Q: What chemical problem does this site pose for an antibody?

A: The target, a DUF7344 domain-containing protein from Haladaptatus, presents helices, strands and loops crowded with acidic and basic side chains. Burying a charge costs it its water, and a group that complements one residue may repel the next. All structures and binding changes here are computed, not measured.

Q: The target sequence is MSSDSTDLPRTGTNSIGSDDLDTLMELLADHRRRYALYYLRKQESEVEIDELASRIAEWDSDDRERILTELRHKHLPKMEEVGIIERDGDEVRREDTNDPIDRYLDIAGEVEKLP

The starting antibody Fv is VH: EVKLEESGGGLVQPGGSMKLSCAASGFTLSSYGMDWVRQSPEKGLEWVAEILTKKYSYAIHYAESVKGRFTVSRDDSKSSVYLQMNSLRAEDTGIYYCSGRESRYWGQGTLVTVSA VL: QVVLTQSPGIMSASPGEKVTITCSASSSGLAVYWFQQKPGTSPKLWIYSTDSLESGVPARFRGSGSGTSYSLTISRMEAEDAATYYCQQIDVNTITFGGGTKLEIK

Predicted complex (target, then binder):
């Protein structure tokens, strides 16, 4: 069962408190969390965690099995807790929180030359 | 809610065998990897084994201390995970827990005592 | 094999004291978790992914660290915090617990 006690506040994307921005920035401070979000935001349906790891590996020079382990035990739990994704077993999807994260991802993706 | 219930523990002689069961309810077991973790006063918590989901071909990994002696399995249709323990030693004595969903779900444990 | 060394093994703290428990790994892994356990109960996930508090964990708890060095800090000790704390490191195909730190209230 998903435990999400730190949802990003309301859908007002241009008016976010300093604590919520700190949470967002901490989430985005890891490139594998950014890579996951780059892929997920373009999907209309759930994605297998195994598929997500494979897609991140196309952009990352690390071993796919290590990326998968890190996703399962480090990144997806953090992303789920803040409410940016929802997990159902081995499937994940991006939640529409209507927050400013997409604007930061646009900028980060442009700098990193990723879609 | 979520419940994990271990059973099958008890007293066994060194060299003996025992099979533990973990019955899951309140969540879909087939969606999550599961672990066995044991605890003794001497060693504290000690990871024993994991078994992943069907999507990972039910991959299984063991702690070195039990490799070759213990076998983990799961039956998702019965919402259950099992630990077959063979060639038991005194140092295998402890409370055995099953755990799941990144260590958020824990059972109450079942006591295994290996003693002559 | 990875060894997680927790320090101290046992400690006491008075109400209001700051408490720091450390966990040192012989090599880096991919994730670090912390567990709280009280006598007669199962372990409870307390801190995951180094520094994220599990739901229901008081804000006085903090996790920190990177690489091979991690800590759990309680800013102001409370009587209910008396428990044994375990760190755990997760790597590909292996999971390792520290030896535990028993925290007592004075």
């Amino acid at each position: 069962m998903s435990s999400d006690s730190t949802d990003l506040p309301r859908t007002g994307t241009n008016s976010i408190g300093s604590d919520d921005l700190d949470t967002l920035m901490e989430l985005l401070a890891d490139h594998r969390r950014r890579y996951a979000l780059y892929y997920l935001r373009k999907q209309e349906s759930e994605v297998e965690i195994d598929e997500l790891a494979s897609r991140i590996a196309e952009w990352d020079s690390d071993d796919r099995e290590r990326i998968l382990t890190e996703l399962r035990h480090k990144h997806l739990p953090k992303m789920e807790e803040v409410g940016i994704i929802e997990r159902d077993g081995d499937e994940v999807r991006r939640e529409d929180t209507n927050d400013p994260i997409d604007r930061y991802l646009d900028i980060a993706g442009e700098v990193e030359k990723l879609p | 809610e979520v419940k994990l219930e271990e059973s099958g523990g008890g007293l066994v002689q060194p060299g003996g065998s025992m099979k533990l069961s973990c019955a899951a309810s309140g969540f879909t077991l087939s969606s999550y990897g599961m672990d066995w973790v044991r605890q003794s006063p001497e060693k504290g918590l000690e990871w024993v084994a994991e078994i992943l989901t069907k999507k990972y071909s039910y991959a299984i990994h063991y702690a070195e201390s039990v490799k070759g002696r213990f076998t983990v399995s799961r039956d998702d249709s019965k919402s259950s995970v099992y630990l077959q323990m063979n060639s038991l030693r005194a140092e295998d004595t402890g409370i055995y827990y099953c755990s799941g969903r990144e260590s958020r779900y824990w059972g109450q444990g079942t006591l295994v005592t290996v003693s002559a | 094999q990875v060894v997680l060394t927790q320090s101290p093994g046992i400690m006491s703290a008075s109400p209001g004291e700051k408490v720091t428990i450390t966990c040192s790994a012989s090599s880096s892994g991919l994730a670090v978790y912390w567990f709280q356990q009280k006598p007669g109960t199962s372990p409870k996930l307390w801190i995951y992914s180094t520094d994220s508090l599990e739901s229901g964990v008081p804000a006085r708890f903090r996790g920190s660290g990177s690489g091979t060095s991690y800590s759990l800090t309680i800013s102001r000790m409370e009587a209910e915090d008396a428990a044994t704390y375990y760190c755990q490191q997760i790597d590909v195909n292996t999971i390792t617990f520290g030896g535990g730190t028993k925290l007592e209230i004075k």

How are residues labelled?

A: HC and LC mark the antibody's heavy and light chains, each numbered sequentially. Unprefixed residues belong to the target. Each round is compared with the running best, initially this Fv.

Q: The first round is HC K55R + LC L30R. HC K55, in CDR-H2, pairs with E48; LC L30, in CDR-L1, rests against R66, T69 and E70. Is the predicted binder stronger, weaker or unchanged?

A: Much weaker. No reliable complex emerges, so contacts cannot explain it, though an arginine near R66 could be repelled.

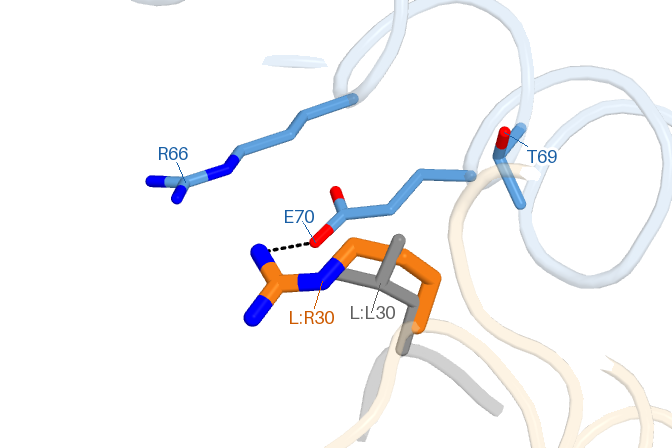
LC L30R near R66, T69 and E70, with the old side chain gray, the new one orange and target residues blue. Throughout, dashed lines are the polar contacts of just the one model drawn; only those that persist from model to model count as bonds in the text.

Q: In LC A31S + LC S49D, the CDR-L1 alanine touches H73, and the CDR-L2 serine hydrogen-bonds to K78 and the K74 backbone. What would you anticipate?

A: A predicted improvement, and both swaps carry forward. LC S31 only grazes H73, but LC D49 forms salt bridges with K74 and K78. An acid between two lysines plausibly helps, although neither swap is isolated.

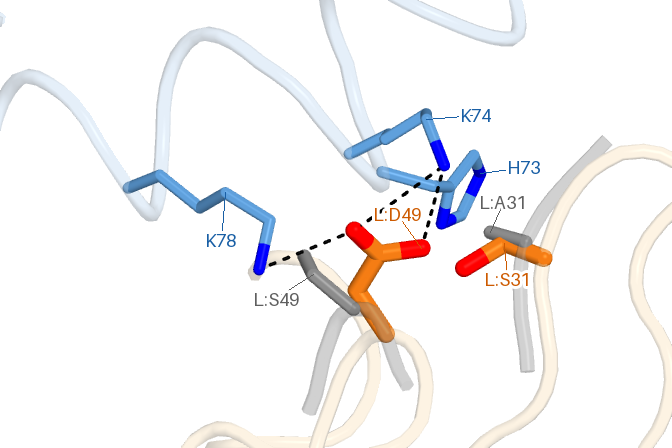
LC S49D and LC A31S with H73, K74 and K78.

Q: Take HC Y56I + LC N93Y. The CDR-H2 tyrosine contacts D50, L68 and D90; the CDR-L3 asparagine hydrogen-bonds to E65. How does complex formation respond?

A: It is predicted to be favoured, and both swaps stay. HC I56 keeps only L68, LC Y93 lies against E65, and HC L52 now reaches R72. A smaller residue at HC 56 may let the loop settle.

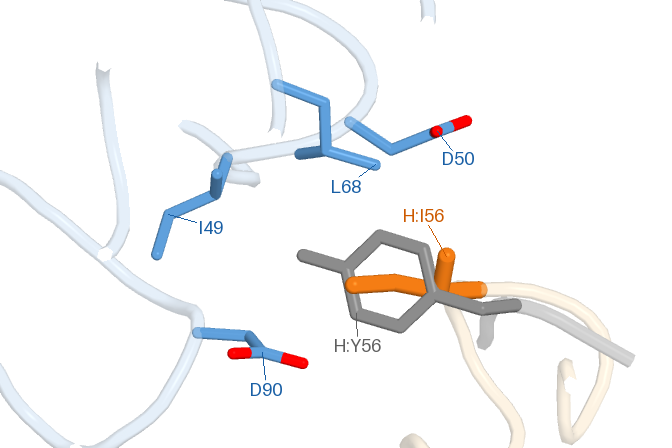
HC Y56I among I49, D50, L68 and D90.

Q: LC D49P + LC S52F replaces the aspartate bridging both lysines and a serine hydrogen-bonded to K78. Is that an improvement?

A: No, a large predicted regression. Both newcomers still touch K78, but the salt bridges and hydrogen bond vanish, probably leaving the lysines poorly compensated.

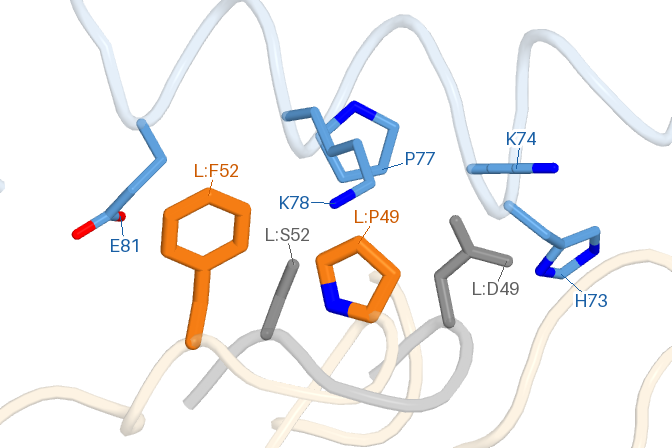
LC D49P and LC S52F with H73, K74, P77, K78 and E81.

Q: LC L30W + LC Y93Q changes the leucine on R66, T69 and E70 and the tyrosine on E65. Is it likely to be harmful?

A: Yes, severely so in the prediction. The tryptophan retains only R66, and the glutamine finds no lasting partner. The indole may be too bulky for the leucine's place.

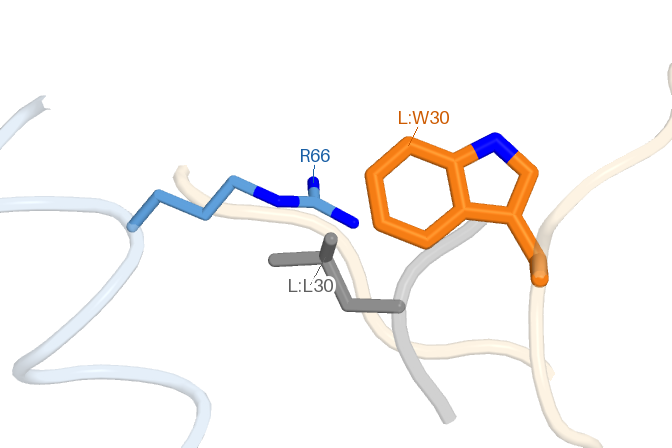
LC L30W beside R66, with the old binder laid onto the new pose.

Q: For HC I56K + LC V92E, the isoleucine touches L68 and the CDR-L3 valine touches E65 and R66. Stronger, weaker or unchanged?

A: Much weaker, by prediction. HC K56 pairs with D50 and D90 but approaches R72; LC E92 pairs with R66 but approaches D63. HC E50 also loses its bridge to R72. Repulsion and desolvation may outweigh the new salt bridges.

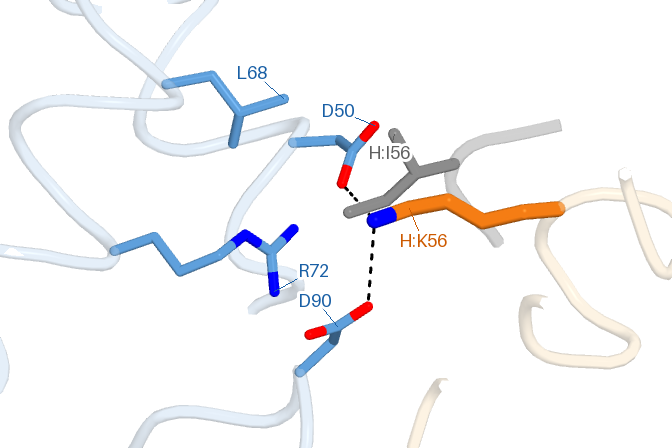
HC I56K among D50, L68, R72 and D90.

Q: What would you expect from HC T53K + LC I90Q? The CDR-H2 threonine hydrogen-bonds to D90, and the CDR-L3 isoleucine leans on H73.

A: A steep predicted decline, with no trustworthy arrangement to inspect. Both swaps lengthen a compact, branched side chain, but the cause is unresolved.

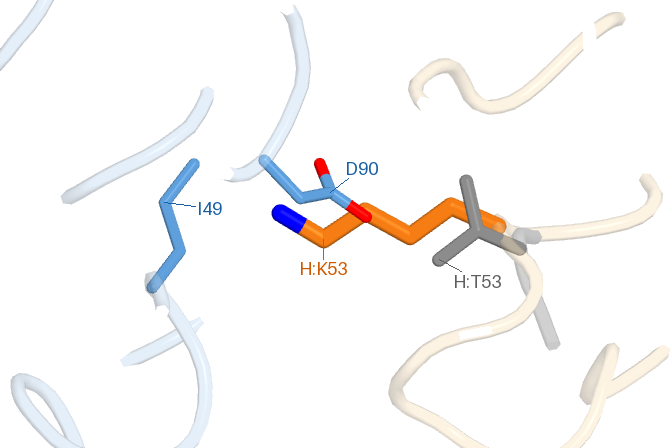
HC T53K near I49 and D90, with the variant laid onto the earlier design's pose.

Q: In HC Y32K + LC Y48W, the CDR-H1 tyrosine covers G89, and the framework tyrosine covers P77 and K78. What happens to complex formation?

A: It is predicted to be disfavoured. The tryptophan keeps both contacts, the lysine hardly reaches G89, and HC R101 loses its bridge to E80. A flat ring may suit the exposed glycine better.

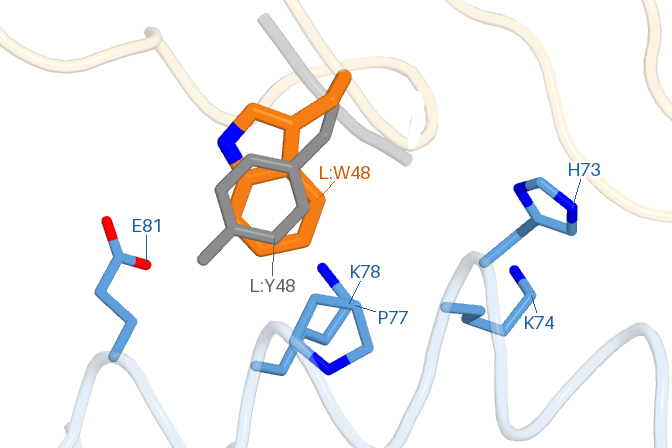
LC Y48W with H73, K74, P77, K78 and E81.

Q: HC L52R + HC I56S changes two CDR-H2 residues, which touch R72 and L68 respectively. Does it improve binding?

A: Yes, a predicted improvement, and both join the running best. HC S56 hydrogen-bonds to E48 and D50, and HC Y32 gains a hydrogen bond to D88, while HC T53 lets go of D90. HC R52 lies against R72 despite their like charges. The new hydrogen bonds may compensate, but credit belongs to the pair.

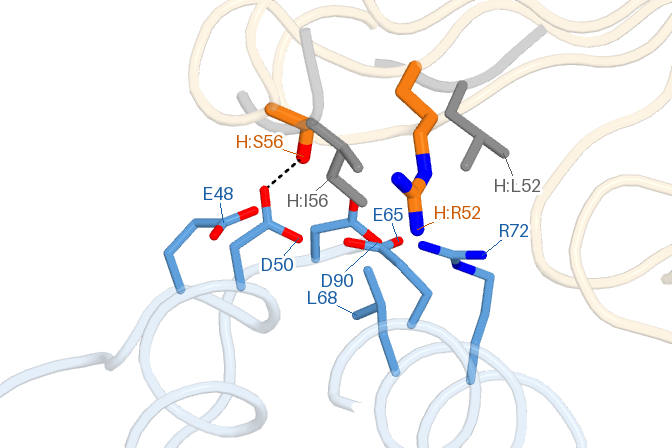
HC I56S and HC L52R with E48, D50, E65, L68, R72 and D90.

Q: In HC R104K + LC I90F, the CDR-H3 arginine skims P77 and the isoleucine sits on H73. Is this harmful?

A: Yes, likely very harmful to predicted binding. The lysine has no stable contact. The phenylalanine still meets H73, but LC L30 loses R66 and HC S56 loses E48, so the ring may nudge the interface apart.

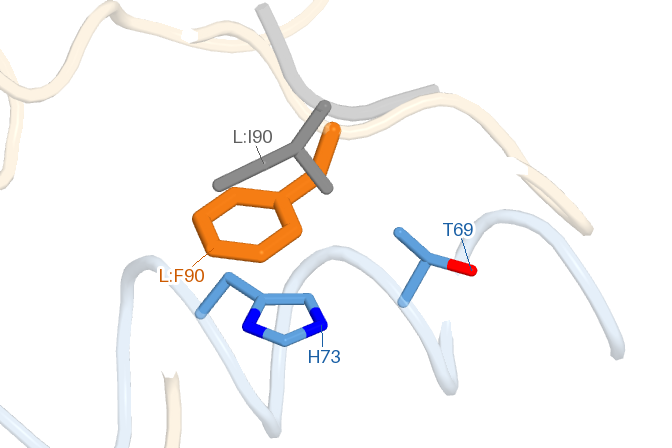
LC I90F beside T69 and H73.

Q: LC D91S + LC Y93D alters a CDR-L3 aspartate that brushes T69 and the tyrosine on E65. Stronger, weaker or unchanged?

A: Essentially unchanged in the prediction, so the running best stands. The serine still brushes T69, and the new aspartate has no regular partner. These positions seem peripheral, unless the effects cancel.

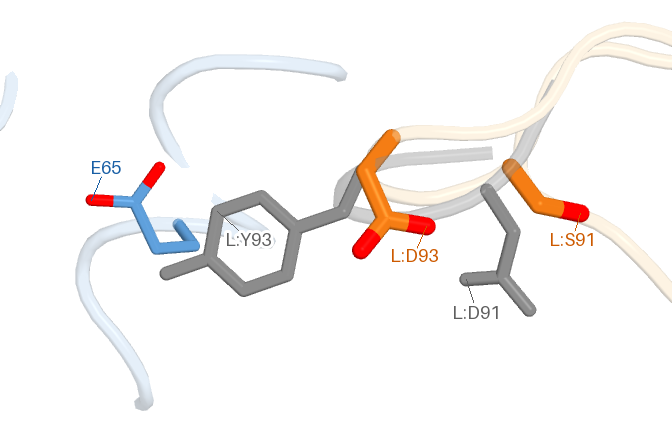
LC D91S and LC Y93D near E65.

Q: HC R52L + LC D49L restores leucine beside R72 and replaces the aspartate bridging K74 and K78. What do you anticipate?

A: A large predicted decline, without a credible pose. Earlier running bests tolerated HC L52, so suspicion falls on offering the lysines a hydrocarbon.

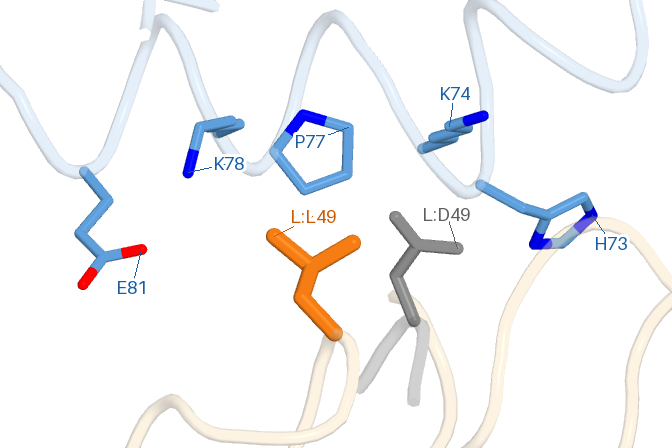
LC D49L near H73, K74, P77, K78 and E81.

Q: HC S56D + LC D49Y changes the serine bonded to E48 and D50, along with that bridging aspartate. How does complex formation fare?

A: It is predicted to be strongly disfavoured. HC D56 faces the like charges of D50 and D90, while LC Y49 touches E70, H73 and K74 without salt bridges. Both plausibly worsen the charge match.

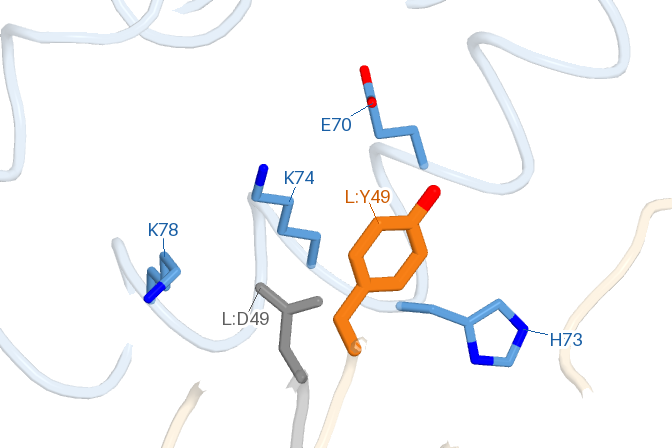
LC D49Y with E70, H73, K74 and K78.

Q: In LC L30Y + LC Y48N, the leucine spans R66, T69 and E70, and the tyrosine covers P77 and K78. Is this an improvement?

A: No, a major predicted regression. LC Y30 scarcely reaches R66, LC N48 only skims H73 and K74, and HC Y32 loses its hydrogen bonds. Lost packing along the helix is a likely reason.

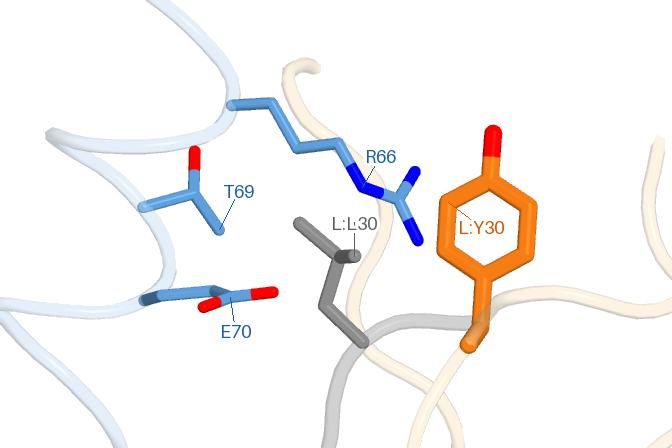
LC L30Y near R66, T69 and E70.

Q: LC D49E + LC V92Q lengthens the acid between the lysines and replaces the valine on E65 and R66. Is harm likely?

A: Yes, considerable harm is predicted. The glutamine keeps both contacts and adds hydrogen bonds to D63 and T69. The glutamate touches both lysines but bridges neither, suggesting that its extra carbon misplaces the charge.

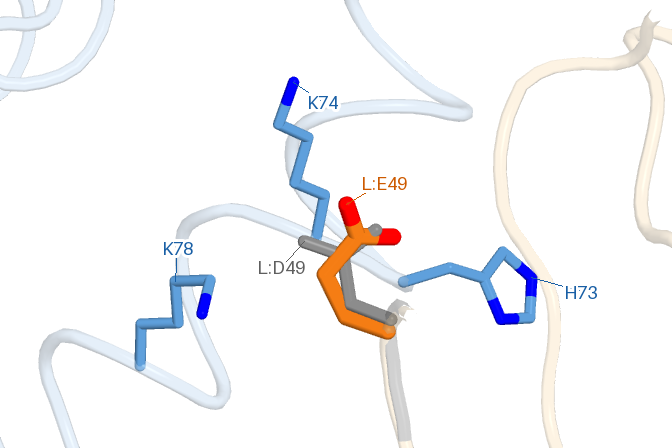
LC D49E with H73, K74 and K78.

Q: HC R101Y + LC D49S replaces the CDR-H3 arginine paired with E80 and the aspartate paired with both lysines. Stronger, weaker or unchanged?

A: A weaker binder is predicted. The tyrosine hydrogen-bonds to E80, and the serine to the backbone of H73 and K74. These neutral bonds apparently cannot replace the salt bridges.

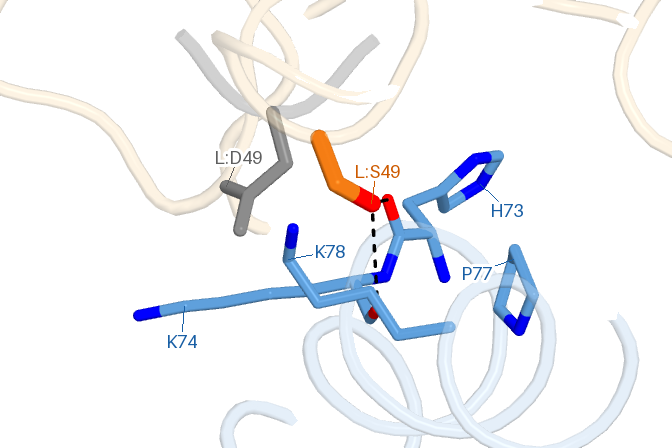
LC D49S with H73, K74, P77 and K78.

Q: In HC Y32F + LC D49E, the tyrosine hydrogen-bonds to D88 and the G89 backbone, and the aspartate bridges the lysines. What would you expect?

A: A predicted decline. Phenylalanine keeps the packing but lacks the bonding hydroxyl. Glutamate again bridges neither lysine, though LC D51 picks up K78. Either loss could matter.

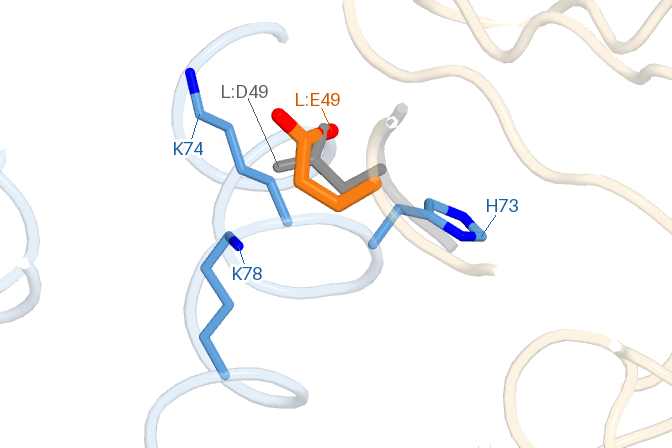
LC D49E beside H73, K74 and K78.

Q: Which design is best overall?

A: The one from round nine, predicted to bind far better than the start. It carries HC L52R + HC Y56S + LC A31S + LC S49D + LC N93Y, and its sequence is VH: EVKLEESGGGLVQPGGSMKLSCAASGFTLSSYGMDWVRQSPEKGLEWVAEIRTKKSSYAIHYAESVKGRFTVSRDDSKSSVYLQMNSLRAEDTGIYYCSGRESRYWGQGTLVTVSA VL: QVVLTQSPGIMSASPGEKVTITCSASSSGLSVYWFQQKPGTSPKLWIYDTDSLESGVPARFRGSGSGTSYSLTISRMEAEDAATYYCQQIDVYTITFGGGTKLEIK

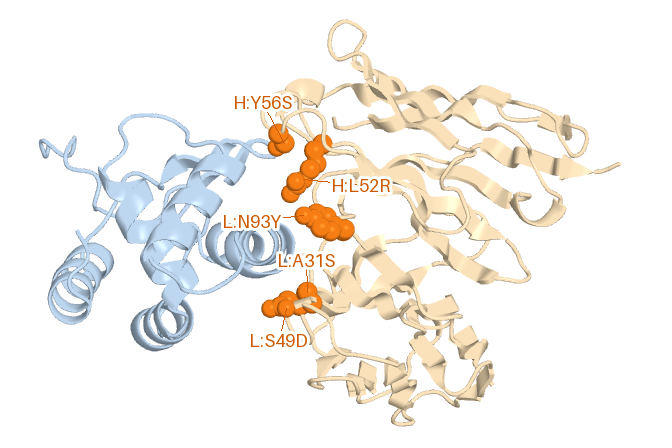
The whole final complex, target pale blue and binder pale orange, with side chains that differ from the start as orange spheres.

Q: What does this target want from a binder?

A: Swaps came in pairs, so single preferences are inferences. The predictions favour aspartate at LC 49 for K74 and K78, supported by LC S52, and small, neutral serine at HC 56 for E48 and D50. They retain aliphatic residues at LC 30, 90 and 92 along the helix, and tyrosines at LC 48 over P77 and HC 32 by D88 and G89. HC E50, R101 and E102 supply modelled salt bridges to R72, E80 and R87.

They disfavour bulky or polar replacements for those aliphatic residues, either charge at HC 56, and every alternative tried at LC 49, even glutamate. Here a new charge seems to help only when its reach and its neighbours both suit it.